# Fitting a nanobody to ribosomal protein uS15

The target is uS15, a helical, RNA-binding protein of the small ribosomal subunit. The site is a hydrophobic patch on its helices, bordered by charged side chains.

Target sequence: MSLEKDKSTVINNYKLHESDTGSADVQIALLTDRINQLIEHLKLHKQDHHSRRGLLKLVGRRRRLLAYLSKKDNARFRAVSERLGLRIKA

Starting nanobody: QVQLVESGGGLVQAGGSLRLSCAASGLTFSKNVMGWFRQAPGKEREFVAAIIRSGFTVYADSVKGRFTISRDNSKNTQYLQMNSLKPEDTAVYYCAAGHFNEDNPGDFSGYWGQGTQVTVSS

Predicted starting complex, target first:
Amino acid sequence: MSLEKDKSTVINNYKLHESDTGSADVQIALLTDRINQLIEHLKLHKQDHHSRRGLLKLVGRRRRLLAYLSKKDNARFRAVSERLGLRIKA
Amino acid sequence: QVQLVESGGGLVQAGGSLRLSCAASGLTFSKNVMGWFRQAPGKEREFVAAIIRSGFTVYADSVKGRFTISRDNSKNTQYLQMNSLKPEDTAVYYCAAGHFNEDNPGDFSGYWGQGTQVTVSS
């Protein structure tokens, strides 16, 4: 096996279906993970305005997905919010 | 330098179980989202399961209640326990490690293994 294999594992992008409510809770979980990572990063790097702008984008996107899920499948909305520890009024 | 190696695939009868493993080198699982995707012949690759850095797990609806993802950070390995297998679970299963794209959070990007075949006979 050569170094060629390592380069052939180049980043592949996979899109989740936005119209699928199961996809919405997966995206909310992934967004929450990245949001928490950025919050911890910014505690150590308070002047990293690029990452701060990224954090605000992700928070906004998560809020929109939560609103979507709340309307389409309220039971799933409550379940994902509880499992992730998000304080959301139903 | 990043390498993900899947194992544990094979042939099993419907209703049976398999446990897939994915060992990694060149990256630390606790700093990445880990997951499994699958691709059946003639179909697009689809999401199966993920475990995020906090340990929270998510599953595709088609596998909820039957599959369980887990990880062992001391061994830098993740696992997919597949129970109550059905013929429609037949696919090449890919281990993945990475993060989602900040500009398109539905995009999952990162590193992939070469895949392991799972065949469920009826």

Residues are numbered sequentially along each chain. Initially, the binder's CDR2 sits against target Asp33 and Arg83, its CDR3 covers target Leu30, Leu31 and Arg34, and its framework meets target Tyr14 and Val26. All structures and binding effects here are computed, not measured. Each step modifies the baseline, the best design so far.

## 1. D103G + F108I

In CDR3, Asp103 pairs with target Lys57, and the Phe108 backbone hydrogen-bonds to target Tyr14. The predicted verdict is essentially unchanged binding, so the baseline stays. Neither new residue holds a steady contact in the shifted pose, which suggests that the original interactions contribute little.

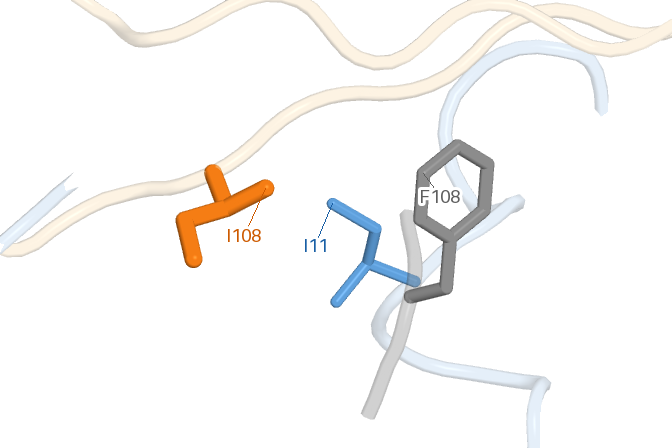
F108I near target Ile11, with the old side chain gray, the new one orange and target residues blue. Throughout, dashed lines are the polar contacts of just the one model drawn; the text goes by what most predictions agree on, which may be fewer bonds.

## 2. D103E + S109T

Binder Asp103, the partner of target Lys57, now changes along with Ser109, which grazes target Asn12 and Asn13. The pair hardly moves predicted binding and is not kept. Neither replacement engages the target steadily, so the salt bridge again looks dispensable.

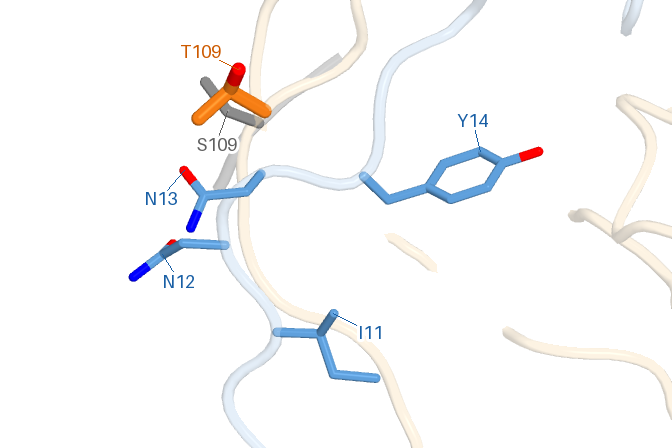
S109T beside target Asn12, Asn13 and Tyr14.

## 3. F100W + S109F

In CDR3, Phe100 lies on target Leu30, Leu31 and Arg34, while Ser109 only skims the surface. Predicted affinity improves greatly, and this becomes the baseline.

The binder resettles: Trp100 reaches target Gln37, Leu38 and His41, Phe109 takes over target Leu30, and Phe108 gains target Leu31 and Arg34. Spreading aromatic rings across the helix probably buries more hydrophobic surface, though neither substitution can be credited alone.

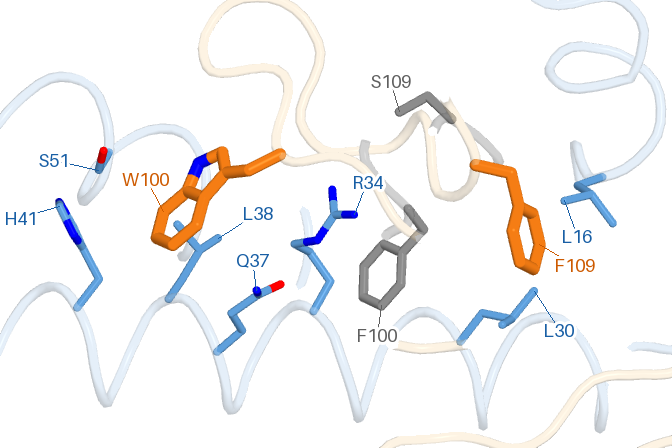
F100W + S109F with target Leu30, Arg34, Gln37, Leu38 and His41.

## 4. V58W + F109L

CDR2 Val58 rests on target Val26, and CDR3 Phe109 on target Leu30. For modelled binding, the pair is strongly detrimental and is dropped. Trp58 touches both of those target residues, Leu109 moves to target Asn13, and binder Trp100 loses target Leu38. The added bulk, the missing ring or both may displace CDR3.

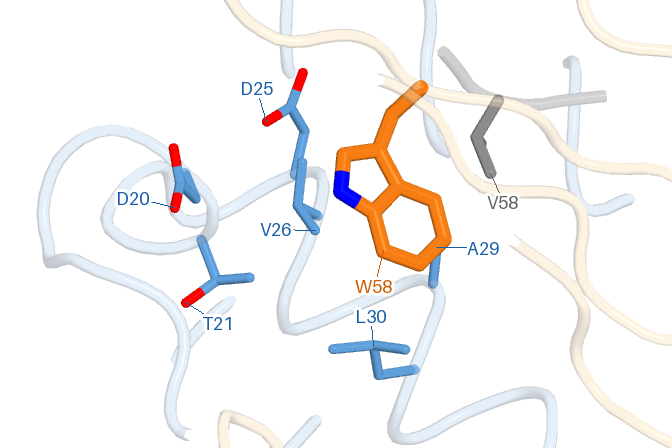
V58W near target Val26, Ala29 and Leu30.

## 5. I52L + E102P

CDR2 Ile52 contacts target Asp33, while CDR3 Glu102 lies against target His50 and bonds to it through the backbone. Set against the baseline, the variant is predicted to bind better, and both substitutions carry forward.

Leu52 adds target Ala29, Pro102 stays against His50 without the hydrogen bond, and framework Phe47 gains target Thr21. A better-fitting leucine or a proline-stiffened loop could be responsible.

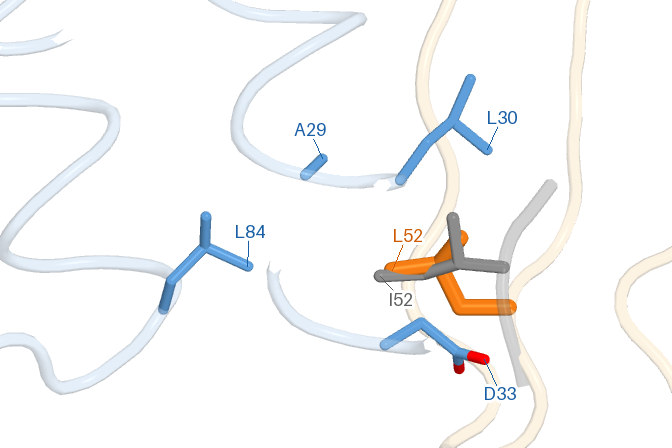
I52L beside target Ala29, Leu30 and Asp33.

## 6. W100Y + G106D

Binder Trp100 now sits on target Arg34, Leu38 and Ser51, and Gly106 brushes target Leu58 and Arg61. The computed consequence for complex formation is negligible, and the baseline stands. Tyr100 keeps most of the packing and hydrogen-bonds to Ser51, while Asp106 pairs with Arg61. These polar contacts may only repay the cost of shedding water.

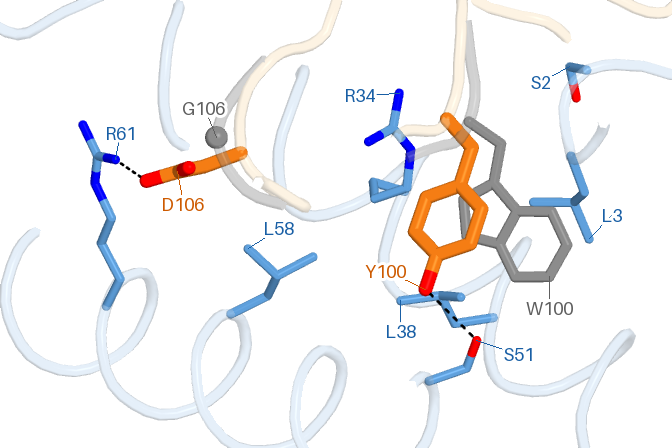
W100Y + G106D with target Arg34, Leu38, Ser51 and Arg61.

## 7. L52E + N104D

Binder Leu52 lies against target Ala29 and Asp33, whereas CDR3 Asn104 has no regular partner. The verdict is sharply reduced predicted binding, and the pair is discarded. Asp104 touches target Thr9. Glu52 hydrogen-bonds to the backbone of target Leu30 but brings its negative charge close to Asp33, so repulsion is a likely contributor.

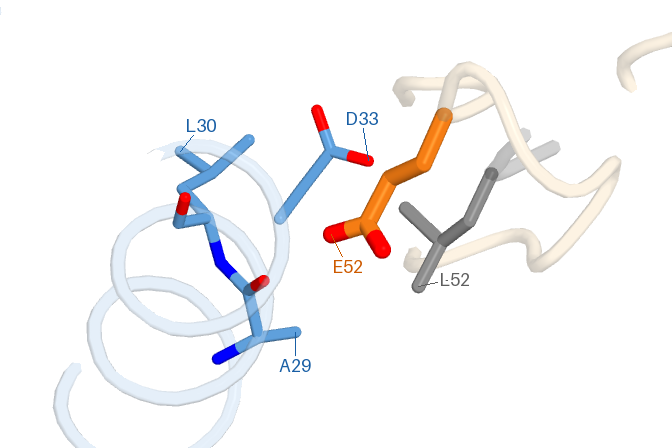
L52E with target Ala29, Leu30 and Asp33.

## 8. H99Q + D107E

In CDR3, the His99 backbone hydrogen-bonds to target Arg34, which Asp107 scarcely reaches. The pair severely impairs modelled binding and is left behind. Gln99 loses the bond and merely grazes target Gln37, while Glu107 drifts toward target Asn13 through Leu16. Glutamine has the same backbone atoms, so altered loop positioning may be the cause.

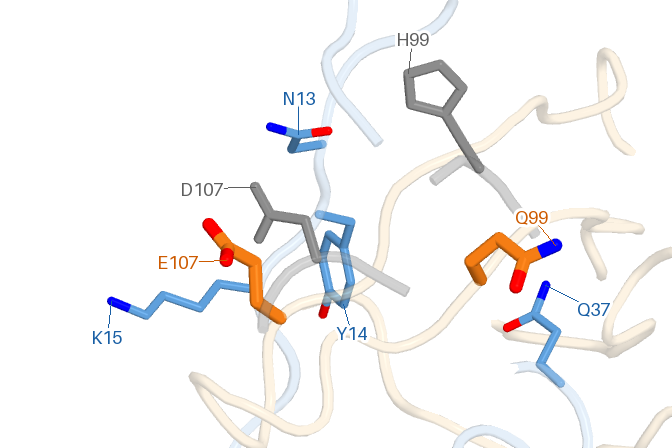
H99Q + D107E with target Asn13, Tyr14, Lys15 and Gln37.

## 9. F56Y + F108L

CDR2 Phe56 covers target Arg83 and Leu84, and CDR3 Phe108 covers target Leu30, Leu31 and Arg34. Predicted affinity stays about the same, so neither substitution is adopted. Tyr56 keeps both partners, while Leu108 gives up Leu31 but makes a backbone hydrogen bond to Arg34. An aliphatic side chain seems adequate at 108.

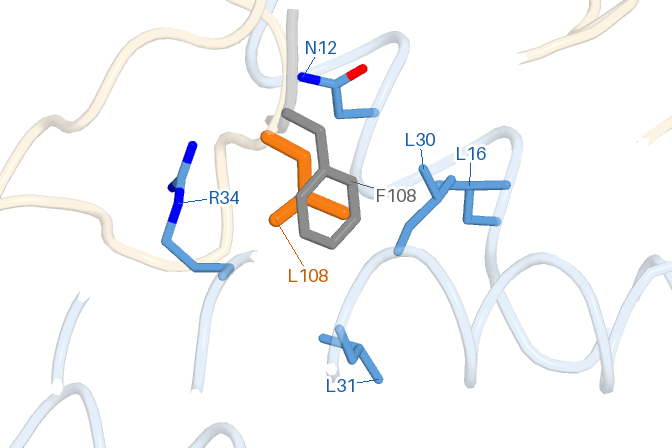
F108L against target Leu30, Leu31 and Arg34.

## 10. L52Y + N101V

Binder Leu52 fits against target Ala29 and Asp33, and CDR3 Asn101 makes no lasting contact. The pair is predicted to be highly detrimental to binding and is rejected. No reliable pose emerges, so contacts cannot explain this, although tyrosine may be too large for position 52.

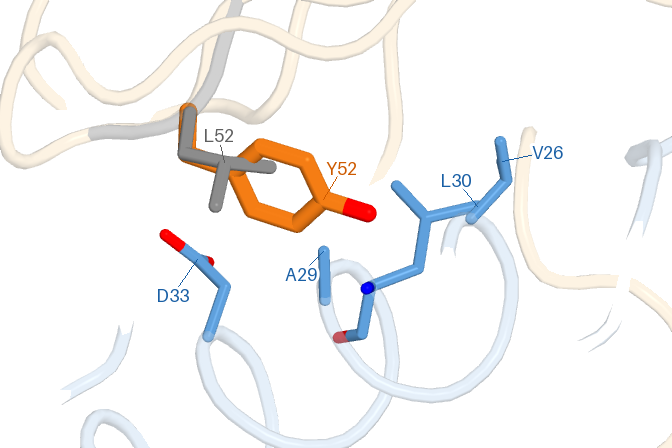
L52Y laid onto the baseline pose, near target Ala29, Leu30 and Asp33.

## 11. R53P + P105A

CDR2 Arg53 hydrogen-bonds to target Asp33 and forms salt bridges with it and target Glu40. CDR3 Pro105 rests on target Leu58. The variant's computed binding is far inferior to that of the baseline, which stays.

Pro53 hardly reaches target Asp33 and Gln37, although the Ala105 backbone bonds to target Arg61. Proline has neither the charge nor a backbone NH, so losing the arginine's network is the probable cost.

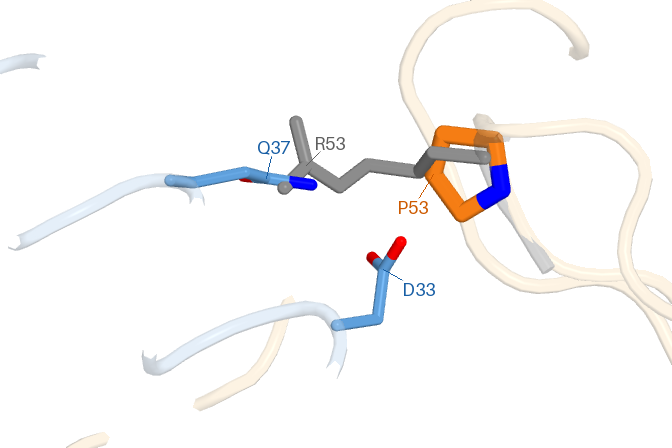
R53P beside target Asp33 and Gln37.

## 12. L52I + F109I

Binder Leu52 meets target Ala29 and Asp33, and Phe109 meets target Leu30. The expected consequence for complex formation is a large loss, and the pair is set aside. There is no dependable pose to inspect. Earlier baselines accommodate Ile52, so suspicion falls mainly on F109I.

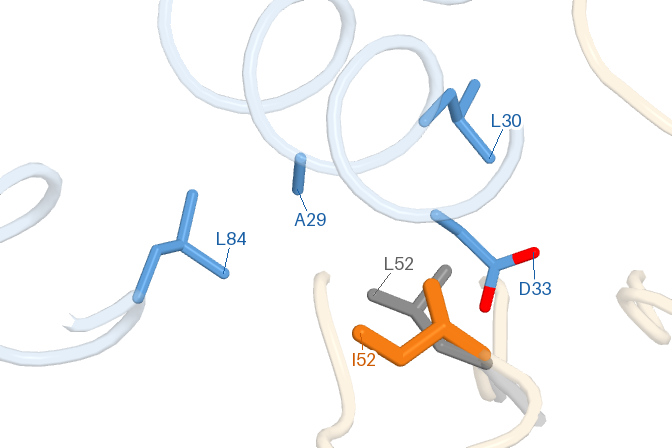
L52I laid onto the baseline pose, near target Ala29 and Asp33.

## 13. F56V + D103R

Binder Phe56 leans on target Arg83 and Leu84, and Asp103 now hydrogen-bonds to target His50. The predicted verdict is improved binding, making this the baseline. The pose shifts, Val56 only skims the ring's former partners, and Arg103 finds no steady partner. The contacts do not explain the gain.

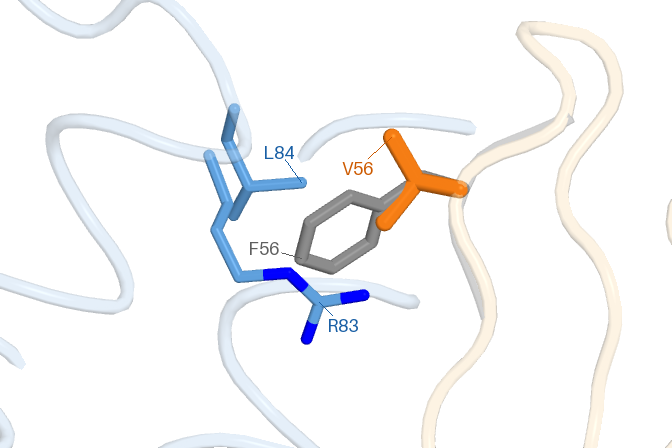
F56V beside target Arg83 and Leu84.

## 14. W100F + D107E

Binder Trp100 lies on target Arg34 and Leu38, with Asp107 at the edge of Arg34. The pair does little to modelled binding and is not retained. Phe100 keeps both partners and adds target Gln37 and His41, while the Glu107 backbone bonds to Arg34. Position 100 appears to accept various aromatic rings, and tolerance of D107E here points tentatively to H99Q in step 8.

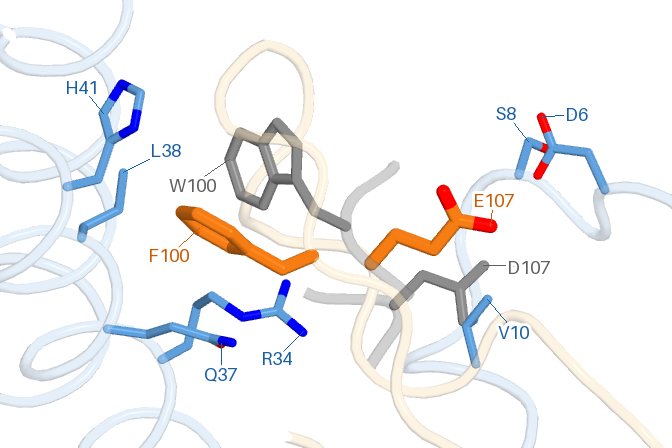
W100F + D107E with target Arg34, Gln37, Leu38 and His41.

## 15. V33N + G106V

Binder Val33, in CDR1, contacts target Asp33, and CDR3 Gly106 lightly touches target Leu58. Predicted affinity weakens greatly, so the baseline holds. The variant cannot be placed reliably, leaving the cause open. Asparagine may be too polar, or valine may restrict a turn that glycine permits.

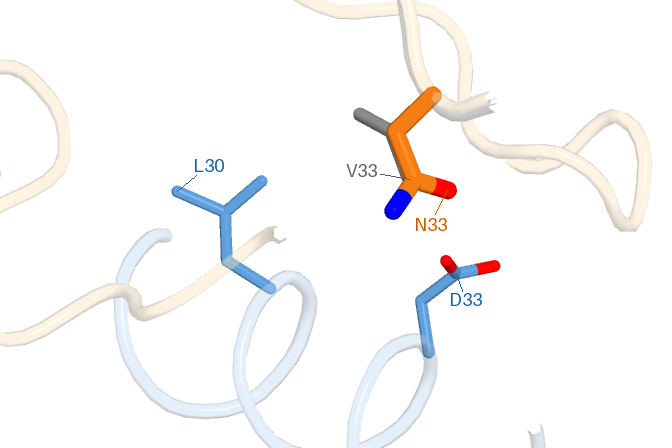
V33N laid onto the baseline pose, near target Leu30 and Asp33.

## 16. P102K + F109T

Binder Pro102 now just brushes target His50, while Phe109 covers target Leu30. For predicted binding, the pair is very detrimental and goes no further. Lys102 reaches target His41, Thr109 has no stable contact, and binder Trp100 slides from target Leu38 to Leu30. Losing the ring, the proline or both plausibly rearranges the loop.

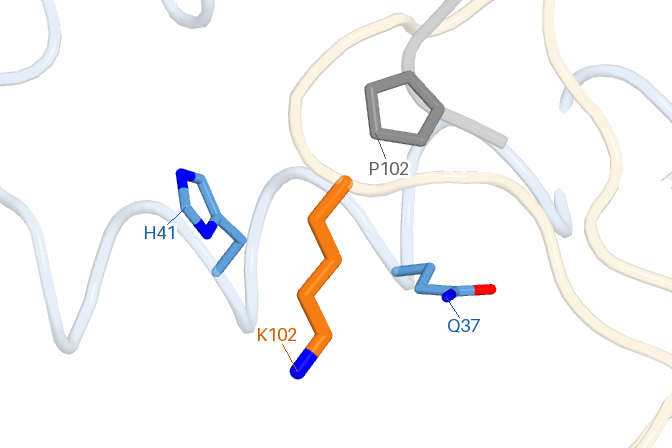
P102K near target Gln37 and His41.

## 17. V33L + F109S

Binder Val33 sits against target Asp33, and Phe109 against target Leu30. Compared with the baseline, computed binding is far inferior, and the variant is dropped. Leu33 moves onto Leu30, Ser109 grazes target Ile11 and Asn12, and binder Arg53 loses its salt bridge to Asp33. Vacating Leu30 may again let the binder slip.

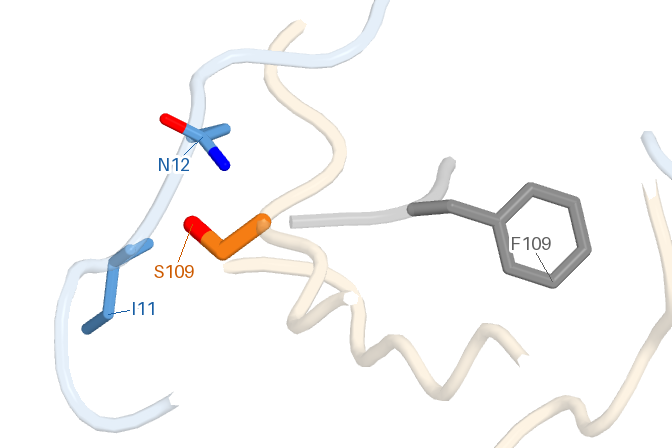
F109S near target Ile11 and Asn12.

## The resulting design

The best design comes from step 13 and is predicted to bind far better than the start. It carries I52L + F56V + F100W + E102P + D103R + S109F, and its interface is modelled with confidence.

Final sequence: QVQLVESGGGLVQAGGSLRLSCAASGLTFSKNVMGWFRQAPGKEREFVAAILRSGVTVYADSVKGRFTISRDNSKNTQYLQMNSLKPEDTAVYYCAAGHWNPRNPGDFFGYWGQGTQVTVSS

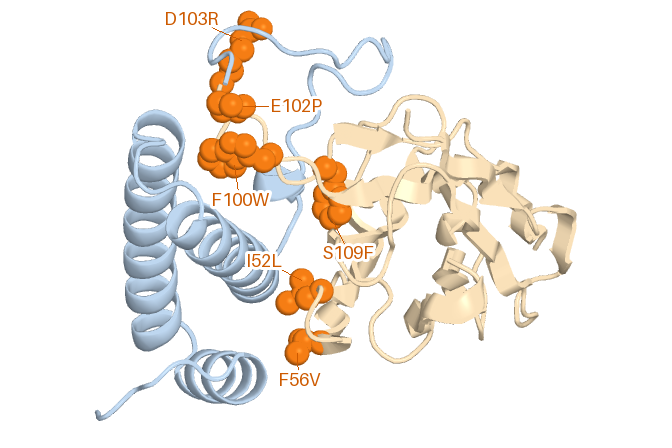
The final complex, with the target pale blue, the binder pale orange and side chains that differ from the start as orange spheres.

## What uS15 wants from a binder

The predictions favor a hydrophobic CDR3 spread over target Leu30, Leu31, Arg34 and Leu38. That means an aromatic ring at binder position 100, phenylalanine or leucine at 108, and phenylalanine at 109. Every variant that gives up Phe109 fares much worse, although each carries a second substitution.

Around target Asp33, they favor modest hydrophobic side chains, binder Val33 and Leu52, with Arg53 bridging to target Asp33 and Glu40. Binder His99, whose backbone bonds to target Arg34, also looks worth preserving, whereas binder positions 56 and 103 are permissive.

On the evidence of these paired substitutions, the things to avoid are an acid or a bulky ring at binder position 52, proline at 53, and a non-aromatic residue at 109.